# Minibinder variants against signal peptidase I

The target is signal peptidase I from Eubacteriales.

Target sequence: MPYRPCRRGRIRLLKVKNFLEFIKEPLLAVLAALLISQFLMMHTRIPSGSMIPTINKGDHLIVNLIPSYYRVPDRGEVVVFEYNGENLIKRVIGLPGDIIDLRDGKVYINGEELDEIAYIRTFNSTREYVGSSIEFPYTVPEGRYFMMGDNREGSADSRIFGAIPKEKIIAIGAFKIYPLDQIGVLR

Starting binder sequence: MPPLRKRKYPYKNGNGNGNGYADVYVDPDAYVVNPLAEFIFLAIFLYLLMLYIKYKDDEEMREAVAEAIRELIRLYYAWWEEIEREAERLARQ

This is the structural model for those sequences.
């Protein structure tokens, strides 16, 4: 049965209009993706062993940038911060005003032993480094945070370079996304 | 990705007069994975999610979009495994 040309031309115009209406949606998706990827979260790969066993070499994380805009980290949170133009990932151990001491391989906060069973596998491994300008007991300055890796014997952290300004903390919290059998929030 | 550098740092040994050494990493702990690739995957995912919501009353379209989302996730994961294979190859050098 022959088509009438007028009906085909009208269908083509409707398809063009529908296509133009649909282009708005991909543009919104692109804008949302730019916003998320630039300001809200960051996909990172961890080549170091400084946070073993919490974060193993080669793990992939999504780090959360949002909390850093409006709050400070709590003790025990995993953060990403900038040091000398590079990104480090460590656990917050000392808050502003804390007096940190290292005795018998253990961490003491204001004279009281910190319970670290949730993230330390090698107990009694926290030692002061020789030749560092950082001395213990260490008083954490205002607006600064004392960081240590969970792999205490394999981490270059605040025991070497001191407490880090809050302004250098770019992410608070992370979600492990690789390996797939280990997906979850870092604890 | 460059090989990780380690440096031995002496530490105080609580049980003896000898100093122990820690193998500490002096390189960055966290590398941002290819931001362009990440952006592209995220943009496609968000668009497919918008389509899934848009066609809530069209079961055939919703299933096609759901399959596309599953395939995108599979490709994204395969891309991570390729990154890990490359990183392991370089580490063995």
């Amino acid at each position: 049965m022959p088509y009438r040309p007028c009906r085909r031309g009208r269908i083509r115009l409707l398809k063009v209009k529908n296509f133009l209406e649909f282009i708005k949606e991909p543009l919104l998706a692109v804008l949302a993706a730019l916003l998320i990827s630039q300001f809200l979260m960051m996909h990172t790969r961890i080549p170091s062993g400084s946070m073993i066993p919490t974060i193993n070499k080669g793990d992939h994380l999504i780090v959360n940038l949002i909390p850093s805009y409006y709050r400070v980290p709590d003790r025990g949170e995993v953060v990403v911060f900038e040091y000398n133009g590079e990104n480090l990932i460590k656990r917050v151990i000392g808050l502003p005003g804390d007096i940190i001491d290292l005795r018998d391989g253990k961490v003491y906060i204001n004279g009281e032993e910190l319970d670290e069973i949730a993230y330390i596998r090698t107990f009694n491994s926290t030692r002061e480094y020789v030749g560092s300008s950082i001395e213990f007991p260490y008083t954490v300055p205002e607006g600064r945070y004392f960081m240590m890796g969970d792999n205490r014997e394999g981490s270059a952290d605040s025991r070497i370079f001191g407490a880090i300004p809050k302004e250098k903390i770019i992410a608070i919290g992370a979600f492990k996304i690789y390996p797939l059998d280990q997906i979850g929030v870092l604890r | 990705m460059p090989p990780l550098r380690k440096r031995k740092y002496p530490y105080k040994n609580g049980n003896g007069n000898g100093n122990g050494y820690a193998d500490v990493y002096v390189d960055p702990d966290a590398y941002v994975v290819n931001p362009l690739a990440e952006f592209i995957f995220l943009a496609i995912f968000l668009y497919l999610l918008m389509l899934y919501i848009k066609y809530k009353d069209d079961e055939e379209m919703r299933e096609a979009v759901a399959e596309a989302i599953r395939e995108l996730i599979r490709l994204y994961y395969a891309w991570w495994e390729e990154i890990e294979r490359e990183a392991e190859r370089l580490a063995r050098q």

Every structure and outcome here comes from computation, and none has been measured in an experiment.

## Mutant 1

When introduced into this binder, Tyr11His, Ala30Lys and Tyr47Phe together are predicted to impair binding. In the binder's loops, His11 keeps the tyrosine's contact with target Tyr129 but loses Arg127, and Lys30 trades a backbone hydrogen bond with target Asn87 for contacts with Gly85 and Glu86. In its first helix, Phe47 meets the same residues as before. Either loop swap could explain the decline, and the starting design remains the parent sequence.

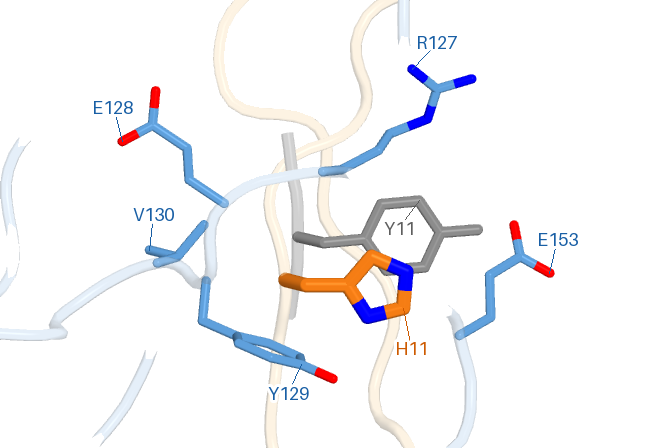
Tyr11His, with the old side chain in gray, the new one in orange, and target residues including Arg127 and Tyr129 in blue. These views use one predicted model apiece and draw its polar contacts as dashes; the text follows the consensus of the predictions, so the two can differ.

## Mutant 2

In silico, Leu4Ile with Tyr11Glu should not appreciably alter affinity. Both binder loop positions lose their steady contacts, position 4 with target Pro47 and Ser48, and position 11 with target Arg127 and Tyr129. The binder also shifts, bringing its Val26 against target Tyr83, Leu88 and Phe161, which may offset the losses. Neither swap is kept.

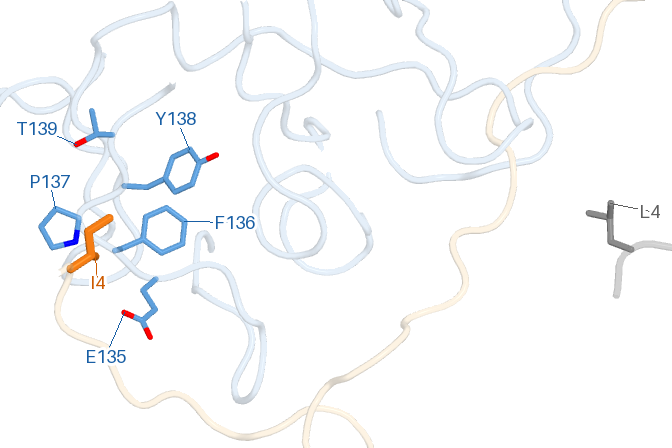
Leu4Ile, with the old binder laid onto the new pose, and target residues Glu135 through Thr139.

## Mutant 3

Owing to Asp27Gly and Tyr47Phe, the modelled complex strengthens. Binder loop position 27 only grazes target Glu86 as aspartate, and Glu86 and Leu88 as glycine, while Phe47 keeps the tyrosine's contacts with target Glu25 and Pro26. Elsewhere, binder Arg5 gains a salt bridge to target Glu86. Removing a negative charge near that glutamate may help, though this mutant cannot separate the swaps. Both enter the parent sequence.

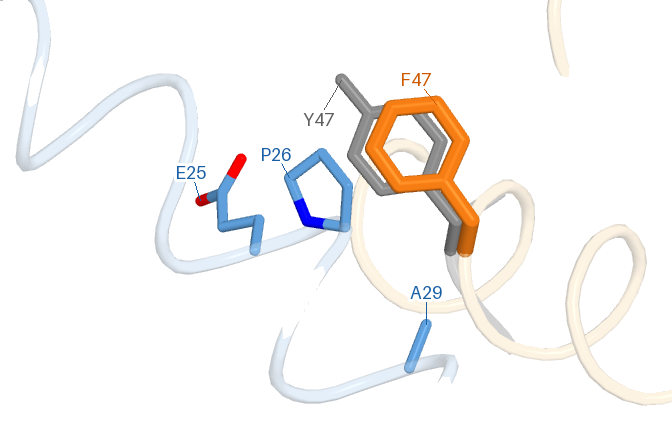
Tyr47Phe beside target Glu25, Pro26 and Ala29.

## Mutant 4

For Leu4Ala with Pro28Gln, the model expects binding to hold. Binder loop residue 4 moves from target Ser48 to Pro47. In another binder loop, Gln28 still rests against target Glu86 and adds a hydrogen bond to the Asn87 backbone. However, binder Asp29 loses its bond to target Ser50, so gains and losses may cancel. The parent sequence stands.

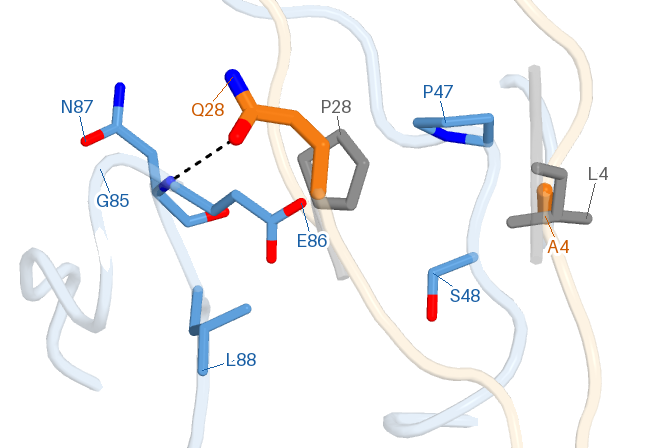
Pro28Gln and Leu4Ala with target residues including Pro47, Ser48, Glu86 and Asn87.

## Mutant 5

Introduced together, Tyr25Leu, Val33Ala and Tyr77Val improve predicted binding. In the binder's second strand, Tyr25 covers target Ser48, Gly49, Ser50 and Lys57 and makes a backbone bond with Gly154, whereas leucine only brushes Lys57. Binder loop residue 33 lets go of target Arg45, and Val77, in the second helix, scarcely reaches target Leu180.

These losses do not explain the gain. Smaller side chains may let other residues settle, since binder Tyr9 now reaches target Ala156 and binder Trp80 reaches target Leu180. All three swaps are carried forward.

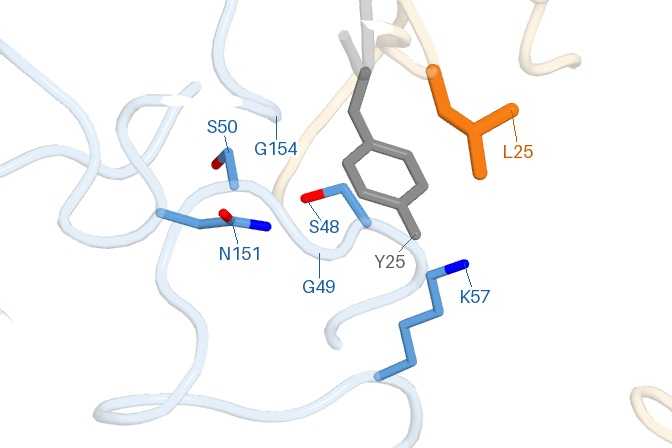
Tyr25Leu with target residues including Ser48, Gly49, Ser50 and Lys57.

## Mutant 6

In silico, the reversal Val77Tyr should lower affinity for the target. The restored tyrosine lies against target Tyr178 and Leu180 and hydrogen-bonds to the Ile177 backbone, but binder Trp80, a helical turn away, loses target Ile177 and Tyr178. The two bulky rings appear to compete for one patch, which suggests that valine contributes to the gain in mutant 5. Val77 stays.

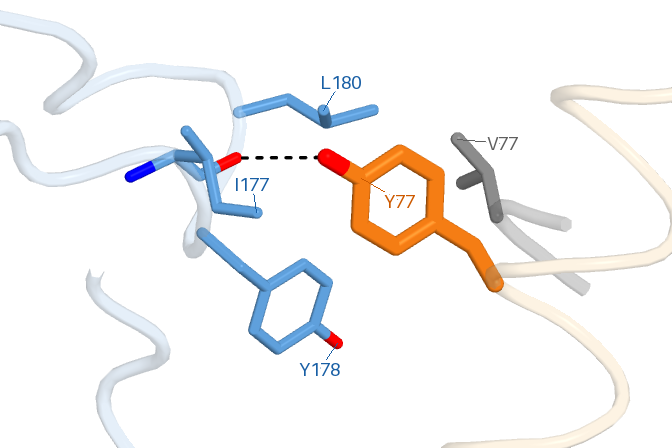
Val77Tyr beside target Ile177, Tyr178 and Leu180.

## Mutant 7

With Phe47Tyr, the complex is predicted to stay intact as before. Either ring, projecting from the binder's first helix, sits against target Glu25 and Pro26, so the hydroxyl seems dispensable. This points to Asp27Gly as the likelier source of the gain in mutant 3, although the background now differs. The parent sequence keeps Phe47.

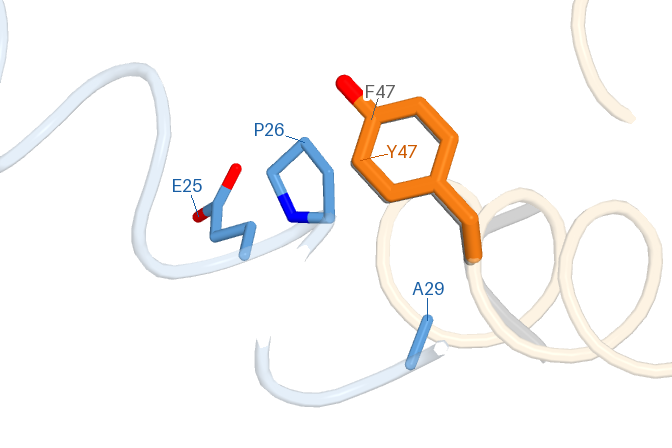
Phe47Tyr beside target Glu25, Pro26 and Ala29.

## Mutant 8

For Tyr31Gly, the model expects binding to fall. This binder loop tyrosine lies against target Arg45 and Pro47 while its backbone pairs with that of Arg45. Glycine preserves the pairing and adds a backbone bond to target Thr44, but has no side chain to cover the surface. Lost packing, perhaps with a looser loop, is the likely cost. The swap is dropped.

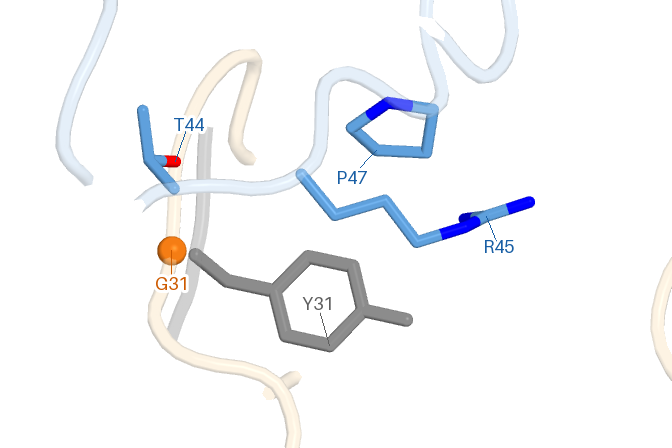
Tyr31Gly with target Thr44, Arg45 and Pro47.

## Mutant 9

When introduced into this binder, Tyr31Asn is expected to impair binding. Like glycine, asparagine makes a backbone bond to target Thr44 and loses the packing against Arg45 and Pro47. It also gives up the backbone pairing with target Arg45. Since both replacements lose the packing, the broad ring is probably what matters at this loop position. The binder keeps Tyr31.

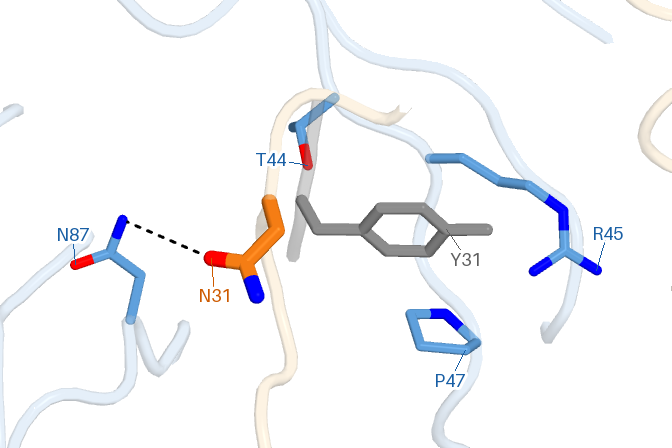
Tyr31Asn with target Thr44, Arg45, Pro47 and Asn87.

## Mutant 10

In silico, Ala43Met should lower affinity sharply. Both residues touch target Val30 from the binder's first helix, but the surrounding contacts rearrange. Binder Leu46 loses target Ala29, binder Tyr31 no longer leans on target Arg45, and binder Glu38 bonds to the backbone of target His43 instead of its side chain. Methionine is probably too long for the gap between the two helices. Ala43 stays in the parent sequence.

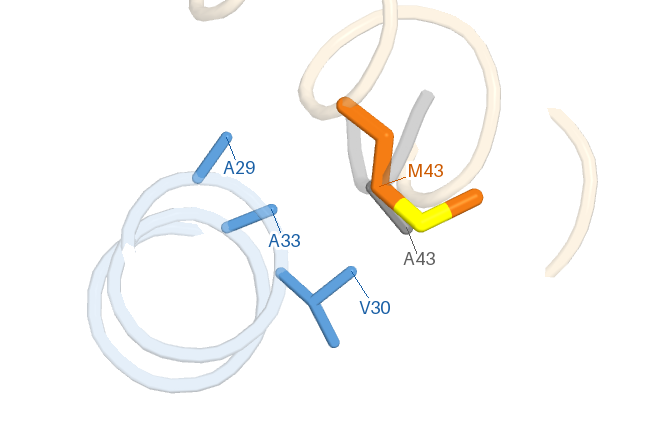
Ala43Met beside target Ala29, Val30 and Ala33.

## Mutant 11

After Ala87Glu, the modelled complex holds together much as before. Near the end of the binder's second helix, alanine only skims target Arg45, while glutamate makes fuller contact. No salt bridge appears despite the opposite charges, which may be why the longer side chain adds little. The swap is not kept.

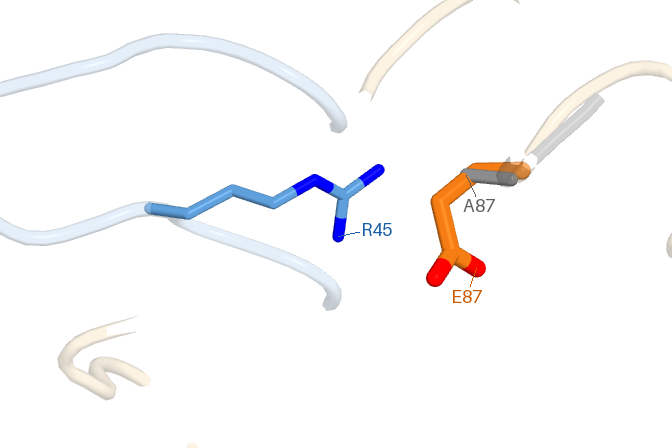
Ala87Glu beside target Arg45.

## Mutant 12

For Leu25Ala with Asp29His, the model expects binding to fall. Binder strand position 25 loses only a marginal contact with target Lys57. In the binder's loop, Asp29 hydrogen-bonds to target Ser48, Ser50 and the Ile89 backbone and forms a salt bridge with Lys90. Histidine loses all of these bonds, though it touches target Ser48 and Leu88 and retains the backbone pairing with Asn87. The missing carboxylate is the likelier cause, but neither swap is tested alone. Both are dropped.

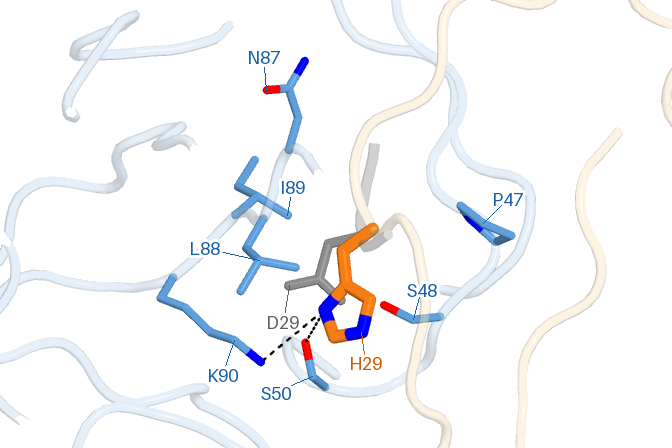
Asp29His with target residues including Ser48, Ser50, Ile89 and Lys90.

## Mutant 13

Introduced together, Pro10Ile and Leu46Asp are predicted to impair binding severely. In the binder's first strand, Ile10 keeps proline's contacts with target Val130. In its first helix, Leu46 covers target Ala29, Ala32 and Ala33, whereas aspartate leaves them for target Met41. Binder Tyr31 also loses its hold on target Arg45. A charge facing nonpolar alanines would shed water without gaining a partner, so Leu46Asp is the main suspect, though its effect is not isolated. The parent sequence is unchanged.

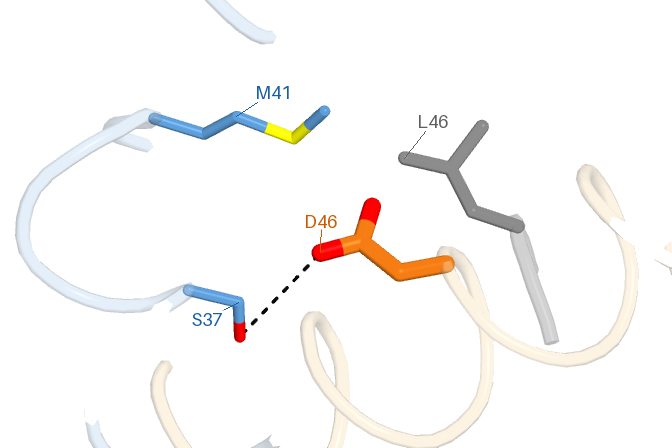
Leu46Asp, with the old binder laid onto the new pose, and target Ser37 and Met41.

## Mutant 14

In silico, Ala22Ser should leave affinity about where it is. In the binder's second strand, serine keeps alanine's contact with target Tyr129 and adds hydrogen bonds to that tyrosine and to the target's Glu153 backbone. These may simply replace bonds that the same groups would make with water. The binder retains Ala22.

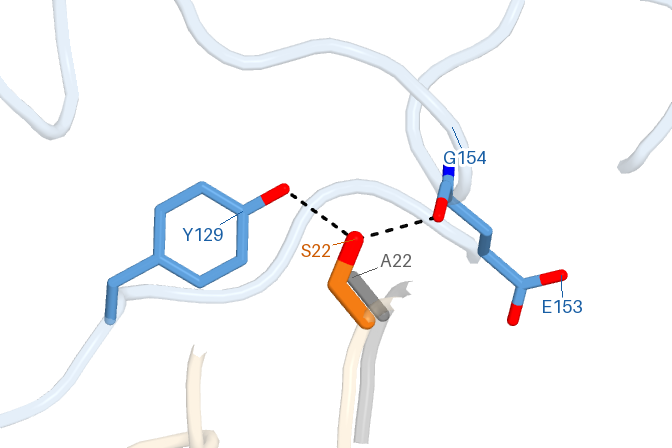
Ala22Ser with target Tyr129, Glu153 and Gly154.

## Mutant 15

Owing to Trp80Ile, the complex is predicted to strengthen. From the binder's second helix, isoleucine keeps tryptophan's contacts with target His43, His60 and Tyr178 but gives up Ile177 and Leu180. Binder Ile83 and Glu84 now press against target His60, and binder Leu46 reaches target Ile36. The smaller hydrophobic side chain may let the helices seat more closely. Ile80 joins the parent sequence.

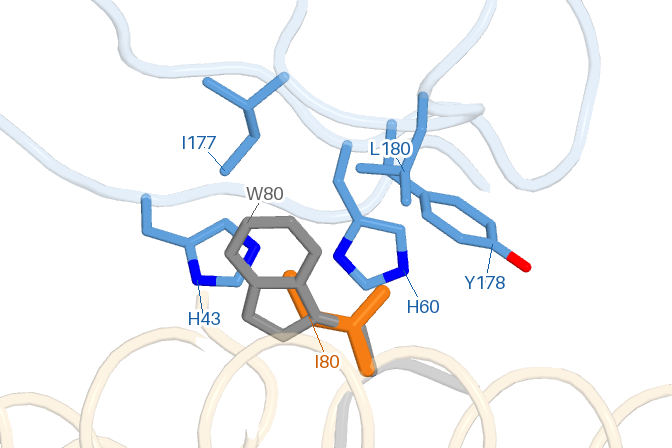
Trp80Ile with target His43, His60, Ile177, Tyr178 and Leu180.

## Mutant 16

For Ala33Val with Phe47Tyr, the model expects binding to hold. In the binder's loop, Ala33 has no stable contact, while valine touches target His43, Thr44 and Arg45 and pairs with the His43 backbone. Binder position 47 again meets target Glu25 and Pro26 with either ring. Packing is lost between binder Tyr31 and target Arg45 and between binder Leu46 and target Ile36, possibly balancing the gains. Neither swap is kept.

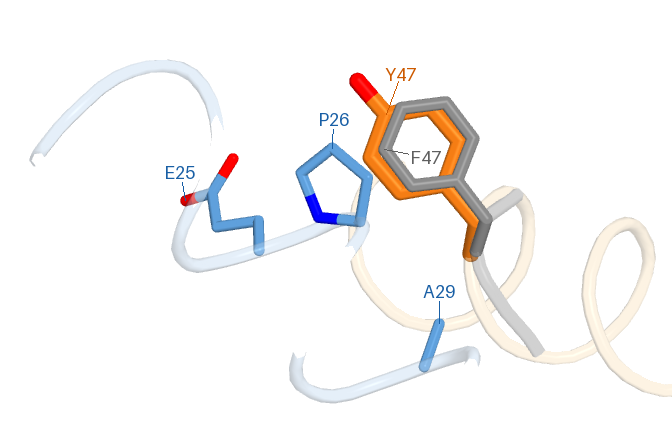
Phe47Tyr with target Glu25, Pro26 and Ala29.

## The best design and what the predictions favor

Mutant 15 is the best of the series, carrying Tyr25Leu, Asp27Gly, Val33Ala, Tyr47Phe, Tyr77Val and Trp80Ile. Its interface is modelled with confidence, and its predicted binding is far better than that of the starting design.

Final binder sequence: MPPLRKRKYPYKNGNGNGNGYADVLVGPDAYVANPLAEFIFLAIFLFLLMLYIKYKDDEEMREAVAEAIRELIRLYVAWIEEIEREAERLARQ

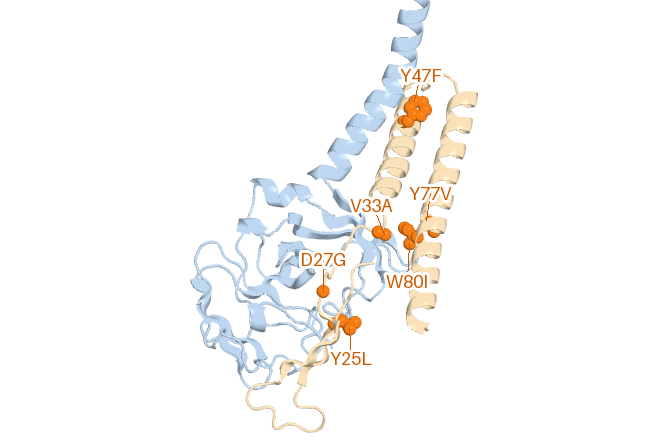
The whole final complex, with the target in pale blue, the binder in pale orange, and side chains that differ from the start as orange spheres.

Against the target helix bearing Ala29, Val30 and Ala33, the predictions favor a close-fitting nonpolar binder face, with a small residue at 43 and a hydrophobic one at 46, flanked by Phe39, Leu42 and Met50. Either phenylalanine or tyrosine serves at binder position 47.

In the binder's central loop, they favor aspartate at 29, facing target Ser48, Ser50 and Lys90, and an aromatic ring at 31, over target Arg45 and Pro47. Glycine probably suits binder position 27 better than aspartate. In the second helix, medium-sized hydrophobic residues at 77 and 80 fare better than large aromatics near target His60, Tyr178 and Leu180.

Extra polar groups at binder positions 22 and 87 bring no clear predicted benefit. The changes to avoid are removing the ring at 31 or adding bulk at 43 and, on the less direct evidence of paired swaps, losing the carboxylate at 29 or placing a charge at 46.